# Substitutions in a minibinder against a Fur family regulator

The target was a Fur family transcriptional regulator from Bacilli.

Target sequence: MQNKPMIEHAMTILKENGFKYTKKREAIITYMVKRNRYLPAKEIHEFMSEKYPGLSYDTIYRNLHDFSEIGILEETELNGEKKFRYNCCAELEDHHHHHFICTVCGKTKELNICPMDFFQQQIPGCTIESHRFEILGRCEDCQ

Starting binder sequence: NRRVDIEAPLDEEFRREFIEYLGSILKISPEEAERFISQIRSIIKSIEENSKGSKAYFKIIRMKIEIRVKQ

Modelled complex:
Amino acid sequence: MQNKPMIEHAMTILKENGFKYTKKREAIITYMVKRNRYLPAKEIHEFMSEKYPGLSYDTIYRNLHDFSEIGILEETELNGEKKFRYNCCAELEDHHHHHFICTVCGKTKELNICPMDFFQQQIPGCTIESHRFEILGRCEDCQ
Amino acid sequence: NRRVDIEAPLDEEFRREFIEYLGSILKISPEEAERFISQIRSIIKSIEENSKGSKAYFKIIRMKIEIRVKQ
């Protein structure tokens, strides 16, 4: 229940970008909001296959790609593999990403400091259009 | 446009790349760059102190910054 506003926001983004609502799309997004970590498409496909037998991997991957393109999900590369996570910062007007990411389980932790505040003061005559700052490691559960 | 793109262990190589690249491109002094690195290390240390497996937490720093120069 505390995830409902995020799911409703994602459904609005879908509609604004010309995608039709489907129960499958909502189920994918709901799972991503609940898990709130970087997951491979294979895990998402396994989850969805329990509810919708016969759903193809290619269908899942295509939806994840589409969701990433329109800002519902973020994707990153961990150990040479694309992983996907719900974009909790979809309301932000910028492209700031400040996370610790576990390379094993995809768990993410927000960093309490924005490194770009430092850089903006140092570059007169320039505009930071986007940035990404990630610390990659192993969480307490994945030693 | 200019781009900072670093993916390196948080060690002397990262420090060297950070100071050299940012100093030459963004005119950040070595002293200011060292302060930023110190802030990152402090954040990492704080997170490690809140867990028993602290040495396993932070292996790599990945940083990408897209910069538009005003015309």
């Amino acid at each position: 229940m505390q995830n409902k506003p995020m799911i409703e926001h994602a459904m609005t983004i879908l509609k604004e970008n010309g995608f039709k609502y489907t129960k499958k799309r909502e189920a994918i997004i709901t799972y991503m909001v609940k898990r709130n970590r970087y997951l491979p498409a294979k895990e998402i496909h396994e989850f969805m296959s329990e509810k919708y037998p016969g759903l193809s991997y290619d269908t899942i991957y295509r939806n994840l790609h589409d969701f990433s393109e329109i800002g519902i999900l973020e994707e990153t590369e961990l150990n040479g593999e694309k992983k996907f996570r719900y974009n909790c910062c979809a309301e932000l007007e910028d492209h700031h990403h400040h996370h610790f990411i576990c390379t094993v389980c995809g768990k993410t932790k927000e960093l309490n400091i924005c490194p770009m505040d430092f850089f903006q003061q140092q570059i007169p005559g320039c505009t930071i259009e986007s940035h990404r700052f990630e610390i990659l490691g192993r969480c307490e559960d994945c030693q | 446009n200019r781009r900072v793109d670093i993916e390196a262990p948080l060690d002397e190589e990262f420090r060297r790349e950070f100071i050299e690249y940012l100093g030459s491109i963004l005119k950040i002094s070595p002293e200011e760059a060292e302060r930023f690195i110190s802030q990152i290390r402090s954040i990492i240390k704080s997170i490690e102190e809140n867990s028993k497996g602290s040495k396993a937490y932070f292996k790599i720093i990945r940083m990408k910054i897209e910069i538009r120069v005003k015309q």

All structures and outcomes described here were computed, and none was measured.

## 1. I43L and I65Y

I43L with I65Y was predicted to impair binding. In the starting design, I43 packed against target I113, and I65 against target M116, F119, I128 and H131. Tyrosine may have been too bulky for that cluster, but the candidate had no reliable pose to check. The starting design remained the parent.

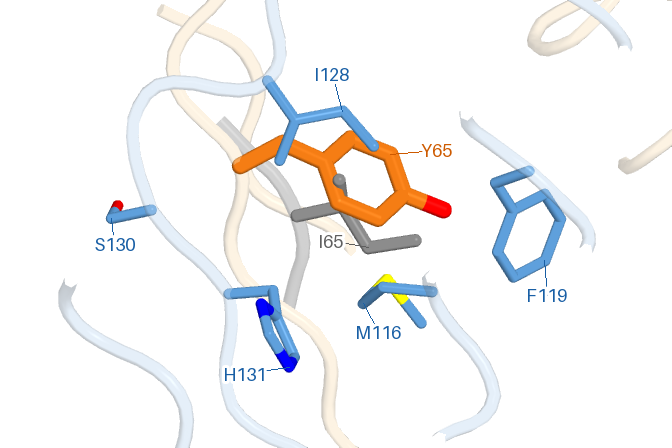
I65Y overlaid on the parent's pose near target M116, F119, I128 and H131, with the old side chain gray, the new one orange and target residues blue. Dashes in these pictures mark polar contacts in a single prediction; the text counts only contacts that most of the models share.

## 2. F18Y and L22Q

F18Y and L22Q were computed to be unfavorable and were dropped. Both original residues, in the binder's first helix, rested on target F119. Adding polar groups beside that ring plausibly weakened hydrophobic packing, although the candidate's placement was uncertain.

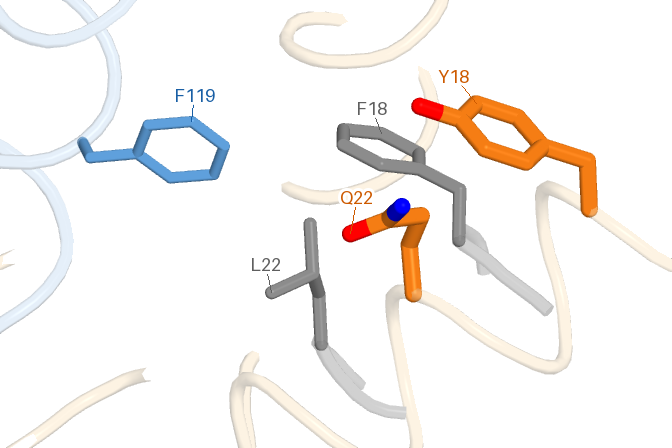
F18Y and L22Q overlaid on the parent's pose beside target F119.

## 3. K59L and K70N

Combining K59L with K70N was predicted to improve binding, giving a new parent. In the binder's terminal loop, N70 kept the lysine's contacts with target G125 and added hydrogen bonds to the G125 backbone and T127, plus packing on C126. The short amide seemed suited to these nearby polar groups. L59, in the second strand, only grazed the target, without K59's backbone bond to target L136. Neither substitution was tested alone.

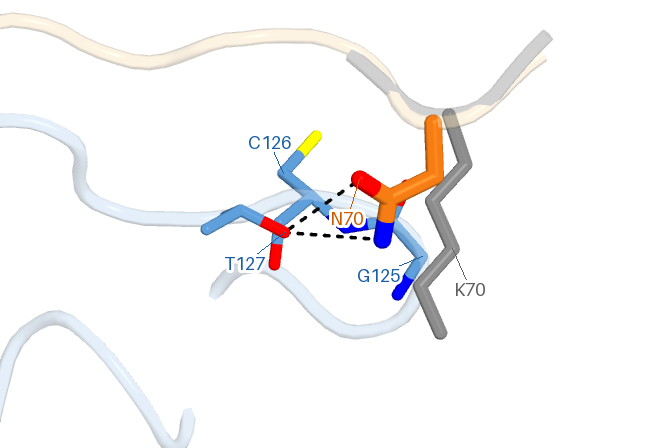
K70N beside target G125, C126 and T127.

## 4. I40Y and N70S

I40Y with N70S was computed to be strongly unfavorable, and the parent stayed. No dependable pose emerged. Tyrosine may have crowded target F133, where I40 had packed, or serine may have been too short to reproduce N70's hydrogen bonds.

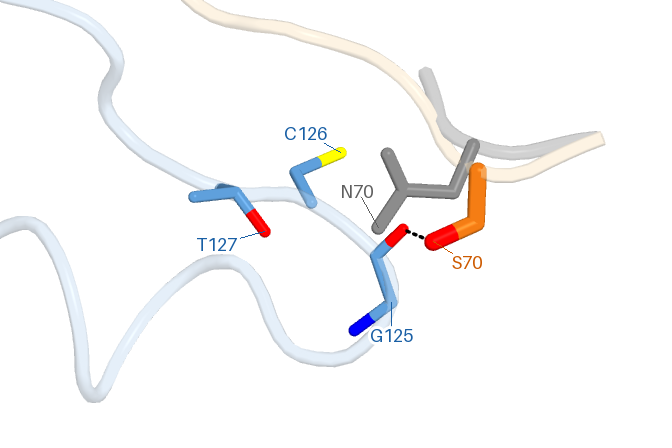
N70S near target G125, C126 and T127.

## 5. I47P and E66Q

Predicted binding was impaired by I47P and E66Q, so neither was kept. P47 lost the isoleucine's contact with target F100, and proline probably disturbed the binder's second helix. Q66 preserved backbone bonds to target E129 and S130 while removing a negative charge near E129, but any benefit was not enough.

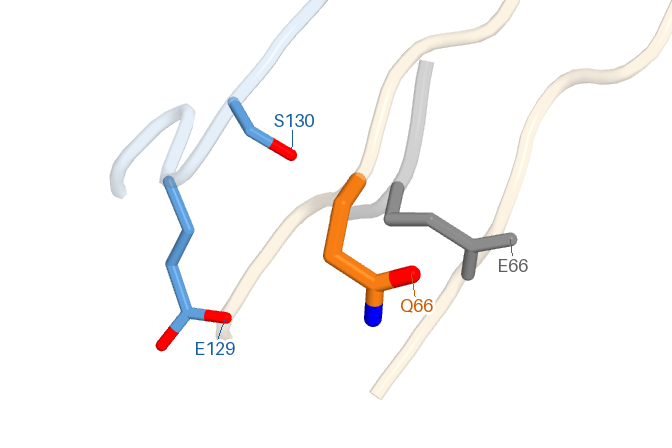
E66Q beside target E129 and S130.

## 6. S54E and M63F

S54E with M63F was predicted to improve binding greatly, and this candidate became the parent. In the binder's second strand, M63 had touched target F119 and F133, whereas F63 packed on P115 and F119. Binder R35 and Q39 gained contact with target F118, which E32 lost. The aromatic ring may have filled this hydrophobic patch better. Loop residue E54 made no persistent contact, though its contribution could not be excluded.

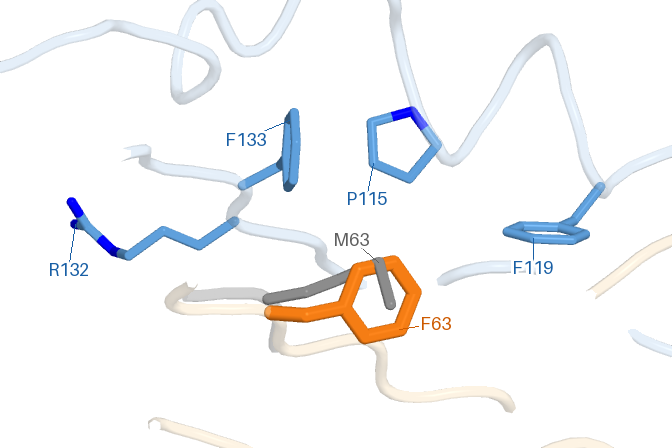
M63F among target P115, F119, R132 and F133.

## 7. S51L and Y57S

S51L and Y57S were computed to be highly unfavorable together and were discarded. Loop residue L51 reached target F100, while S57, unlike the tyrosine, hydrogen-bonded to target Q143 and the R138 backbone. Elsewhere, binder L22, I28 and R35 lost contact with target F119, I123 and F118, respectively. Gains at one end of the interface may have come at the other's expense.

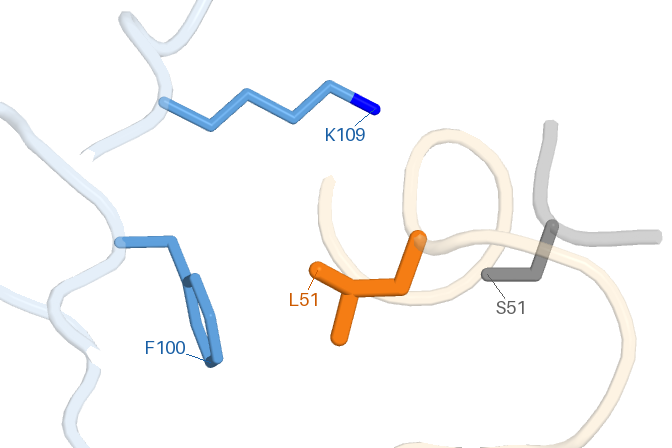
S51L near target F100 and K109, with the old binder overlaid on the new pose.

## 8. E32V and R62I

E32V with R62I was predicted to impair binding, leaving the parent unchanged. Binder R62 had hydrogen-bonded to target T76 and the E77 backbone and formed a salt bridge with E134. I62 retained the backbone bond to E134 but offered only packing on target R132 and L136 in exchange. The polar losses probably outweighed V32's added contact with target F119.

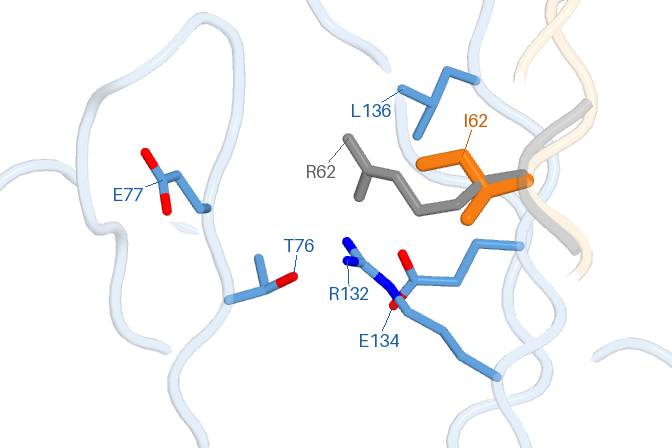
R62I among target T76, E77, R132, E134 and L136.

## 9. E66G and I67V

E66G and I67V were computed to be very unfavorable and were not retained. The candidate lacked a trustworthy pose. Glycine may have loosened the strand where E66 paired with target E129 and S130, while valine offered less bulk where I67 met target C126 and I128.

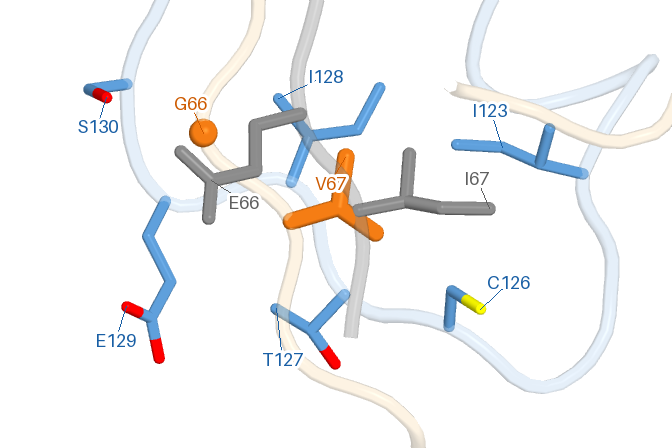
E66G and I67V near target C126, I128, E129 and S130.

## 10. I40L and R62Y

I40L with R62Y was predicted to impair binding severely, and the parent stood. Tyrosine could not supply arginine's charge opposite target E134, and leucine changed the shape facing target F133. With the pose unresolved, both explanations remained tentative.

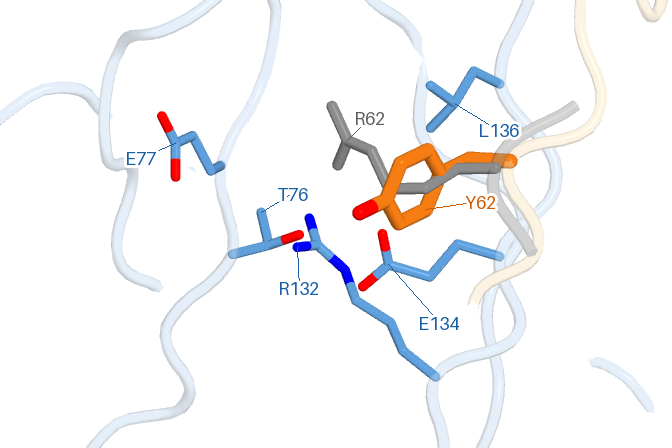
R62Y near target T76, E77 and E134.

## 11. A56P and Y57S

A56P with Y57S was computed to be favorable and became the parent. Where A56 had only brushed target Q143, P56 packed on target C139. S57 again bonded to target Q143 and the R138 backbone. Proline may have stiffened the loop entering the binder's strand. Since Y57S also appeared in candidate 7, the outcome evidently depended on the accompanying substitution.

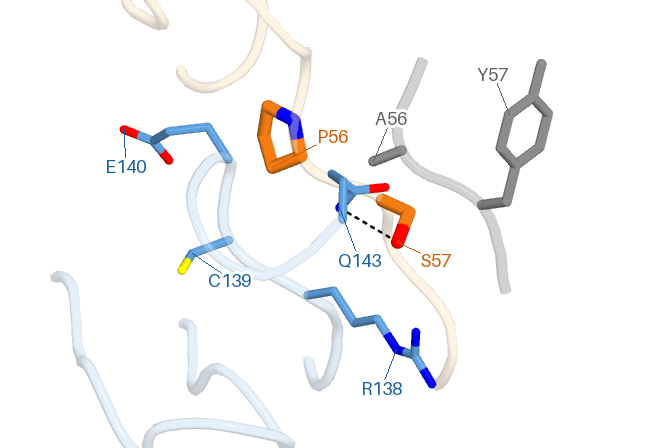
A56P and Y57S beside target R138, C139 and Q143.

## 12. F36V and S57E

A large impairment of binding was predicted for F36V with S57E, and both were dropped. From the binder's second helix, F36 had spanned target I113, P115, F118, F119 and F133, but the smaller valine reached only F118 and F119. E57 lost the serine's hydrogen bonds, and binder F63 lost target P115.

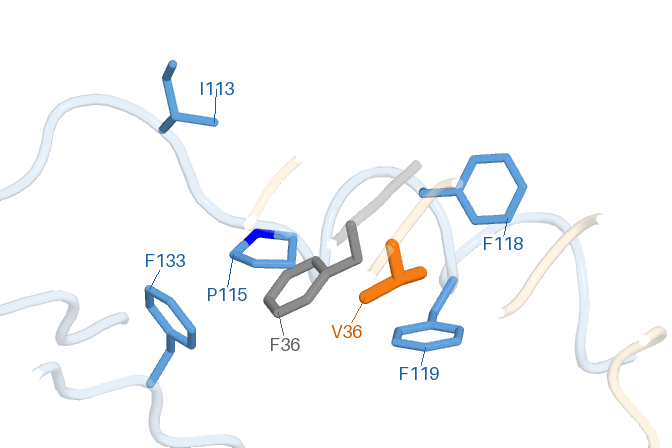
F36V among target I113, P115, F118, F119 and F133.

## 13. F36L and K64Y

F36L and K64Y were computed to be strongly unfavorable and were set aside. L36 touched only target P115 and F119, suggesting that leucine could not cover the ring's footprint. Y64 kept the backbone bond to target R132 and added packing on S130 and H131, but binder N70 lost a hydrogen bond to target G125.

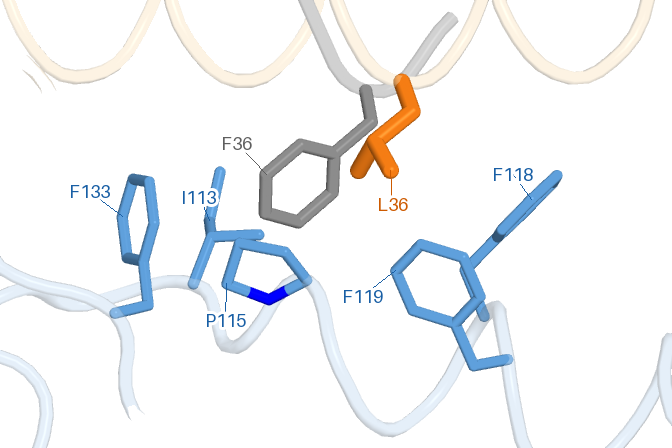
F36L among target I113, P115, F118, F119 and F133.

## 14. I61P and E66R

I61P with E66R was predicted to impair binding sharply, so the parent was kept. P61 largely lost the isoleucine's packing on target F133 and I135, and proline, lacking a backbone NH, probably distorted the strand. R66 removed the like-charge pairing with target E129 and packed against it, without rescuing the candidate.

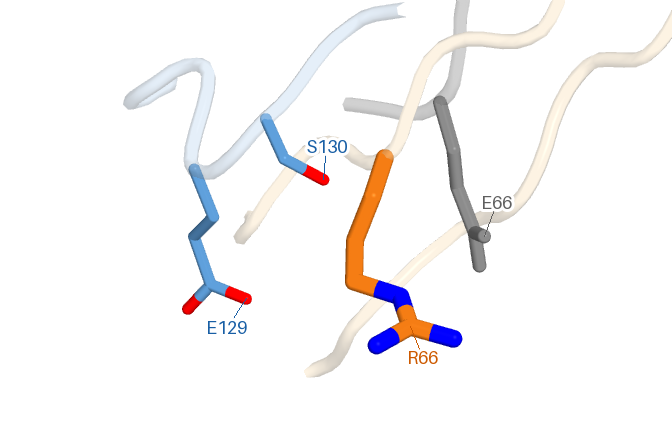
E66R beside target E129 and S130.

## 15. I44L and R62E

I44L and R62E were computed to be highly unfavorable and were not carried forward. No credible pose was obtained. Glutamate would be expected to repel target E134, which arginine had attracted, although leucine might also have upset I44's packing on target I135.

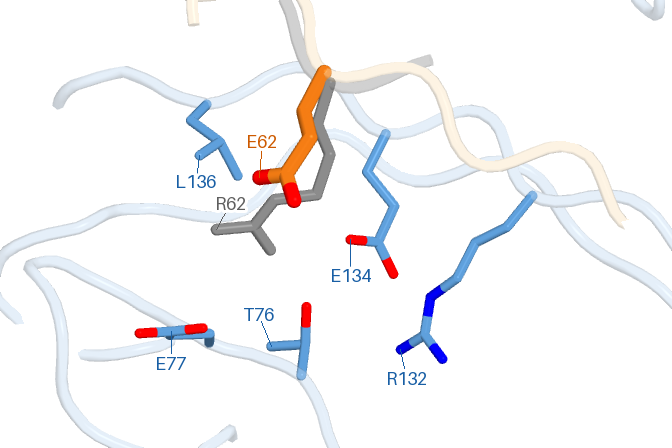
R62E near target T76, E77 and E134.

## 16. E32R and F36L

E32R with F36L was predicted to impair binding, and the parent was unchanged. R32 added a hydrogen bond to the target Q122 backbone, but L36 contacted only target F118 and F119. As with the earlier replacements of F36, its contacts with target I113 and F133 disappeared and binder F63 lost target P115, suggesting that the two rings packed cooperatively.

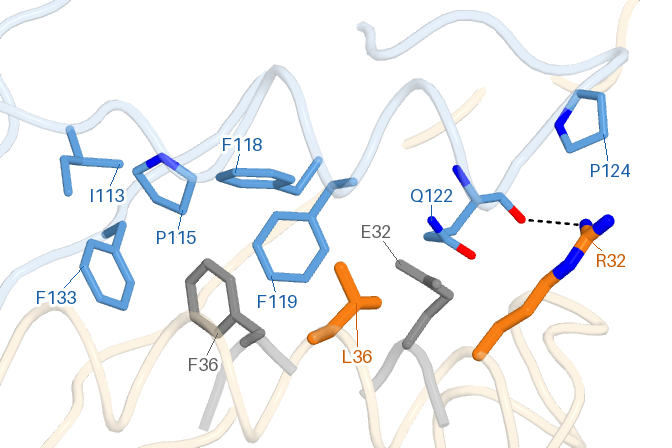
E32R and F36L near target F118, F119, Q122 and F133.

## 17. Q39V and F63S

Q39V with F63S was computed to be very unfavorable and was discarded. S63 hydrogen-bonded to the target R132 backbone but gave up packing on P115 and F119. V39 scarcely reached target I113 and lost F118. Both shorter side chains probably left this hydrophobic patch poorly covered.

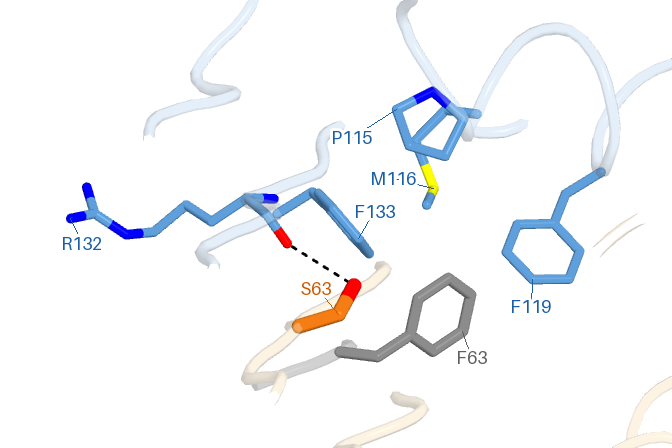
F63S near target P115, F119 and R132.

## The final design and what the predictions favored

Candidate 11 was the best overall, carrying S54E, A56P, Y57S, K59L, M63F and K70N. It had a confidently modelled interface and was predicted to bind far better than the starting design.

Final binder sequence: NRRVDIEAPLDEEFRREFIEYLGSILKISPEEAERFISQIRSIIKSIEENSKGEKPSFLIIRFKIEIRVNQ

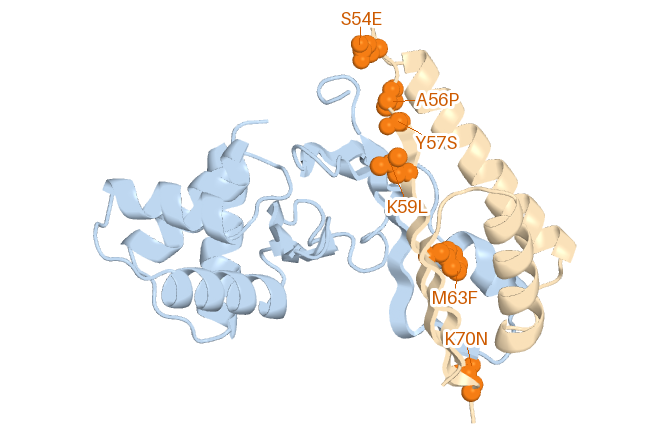
The final complex, with the target pale blue, the binder pale orange and side chains that differ from the start as orange spheres.

The predictions favored a binder strand paired through its backbone along target T127 to R138, with hydrophobic side chains covering the adjacent surface. Substitutions always came in pairs, so individual preferences remained inferences.

Target I113, P115, F118, F119 and F133 appeared to suit phenylalanines at binder positions 36 and 63. These were supported by L22 on target F119 and by isoleucines at 40, 43, 44, 61, 65 and 67. Long, positive side chains matched the acidic residues, with binder R62 opposite target E134 and R68 opposite target E129. At the strand's ends, the favored designs had short hydrogen-bonding residues, S57 toward target Q143 and N70 toward target G125 and T127, with P56 packed on target C139.

The predictions argued against shrinking F36 or F63, replacing R62, adding polar groups against target F119, and placing proline within the binder's helix or proline or glycine within its pairing strand. New contacts did not appear to compensate when this central packing was lost.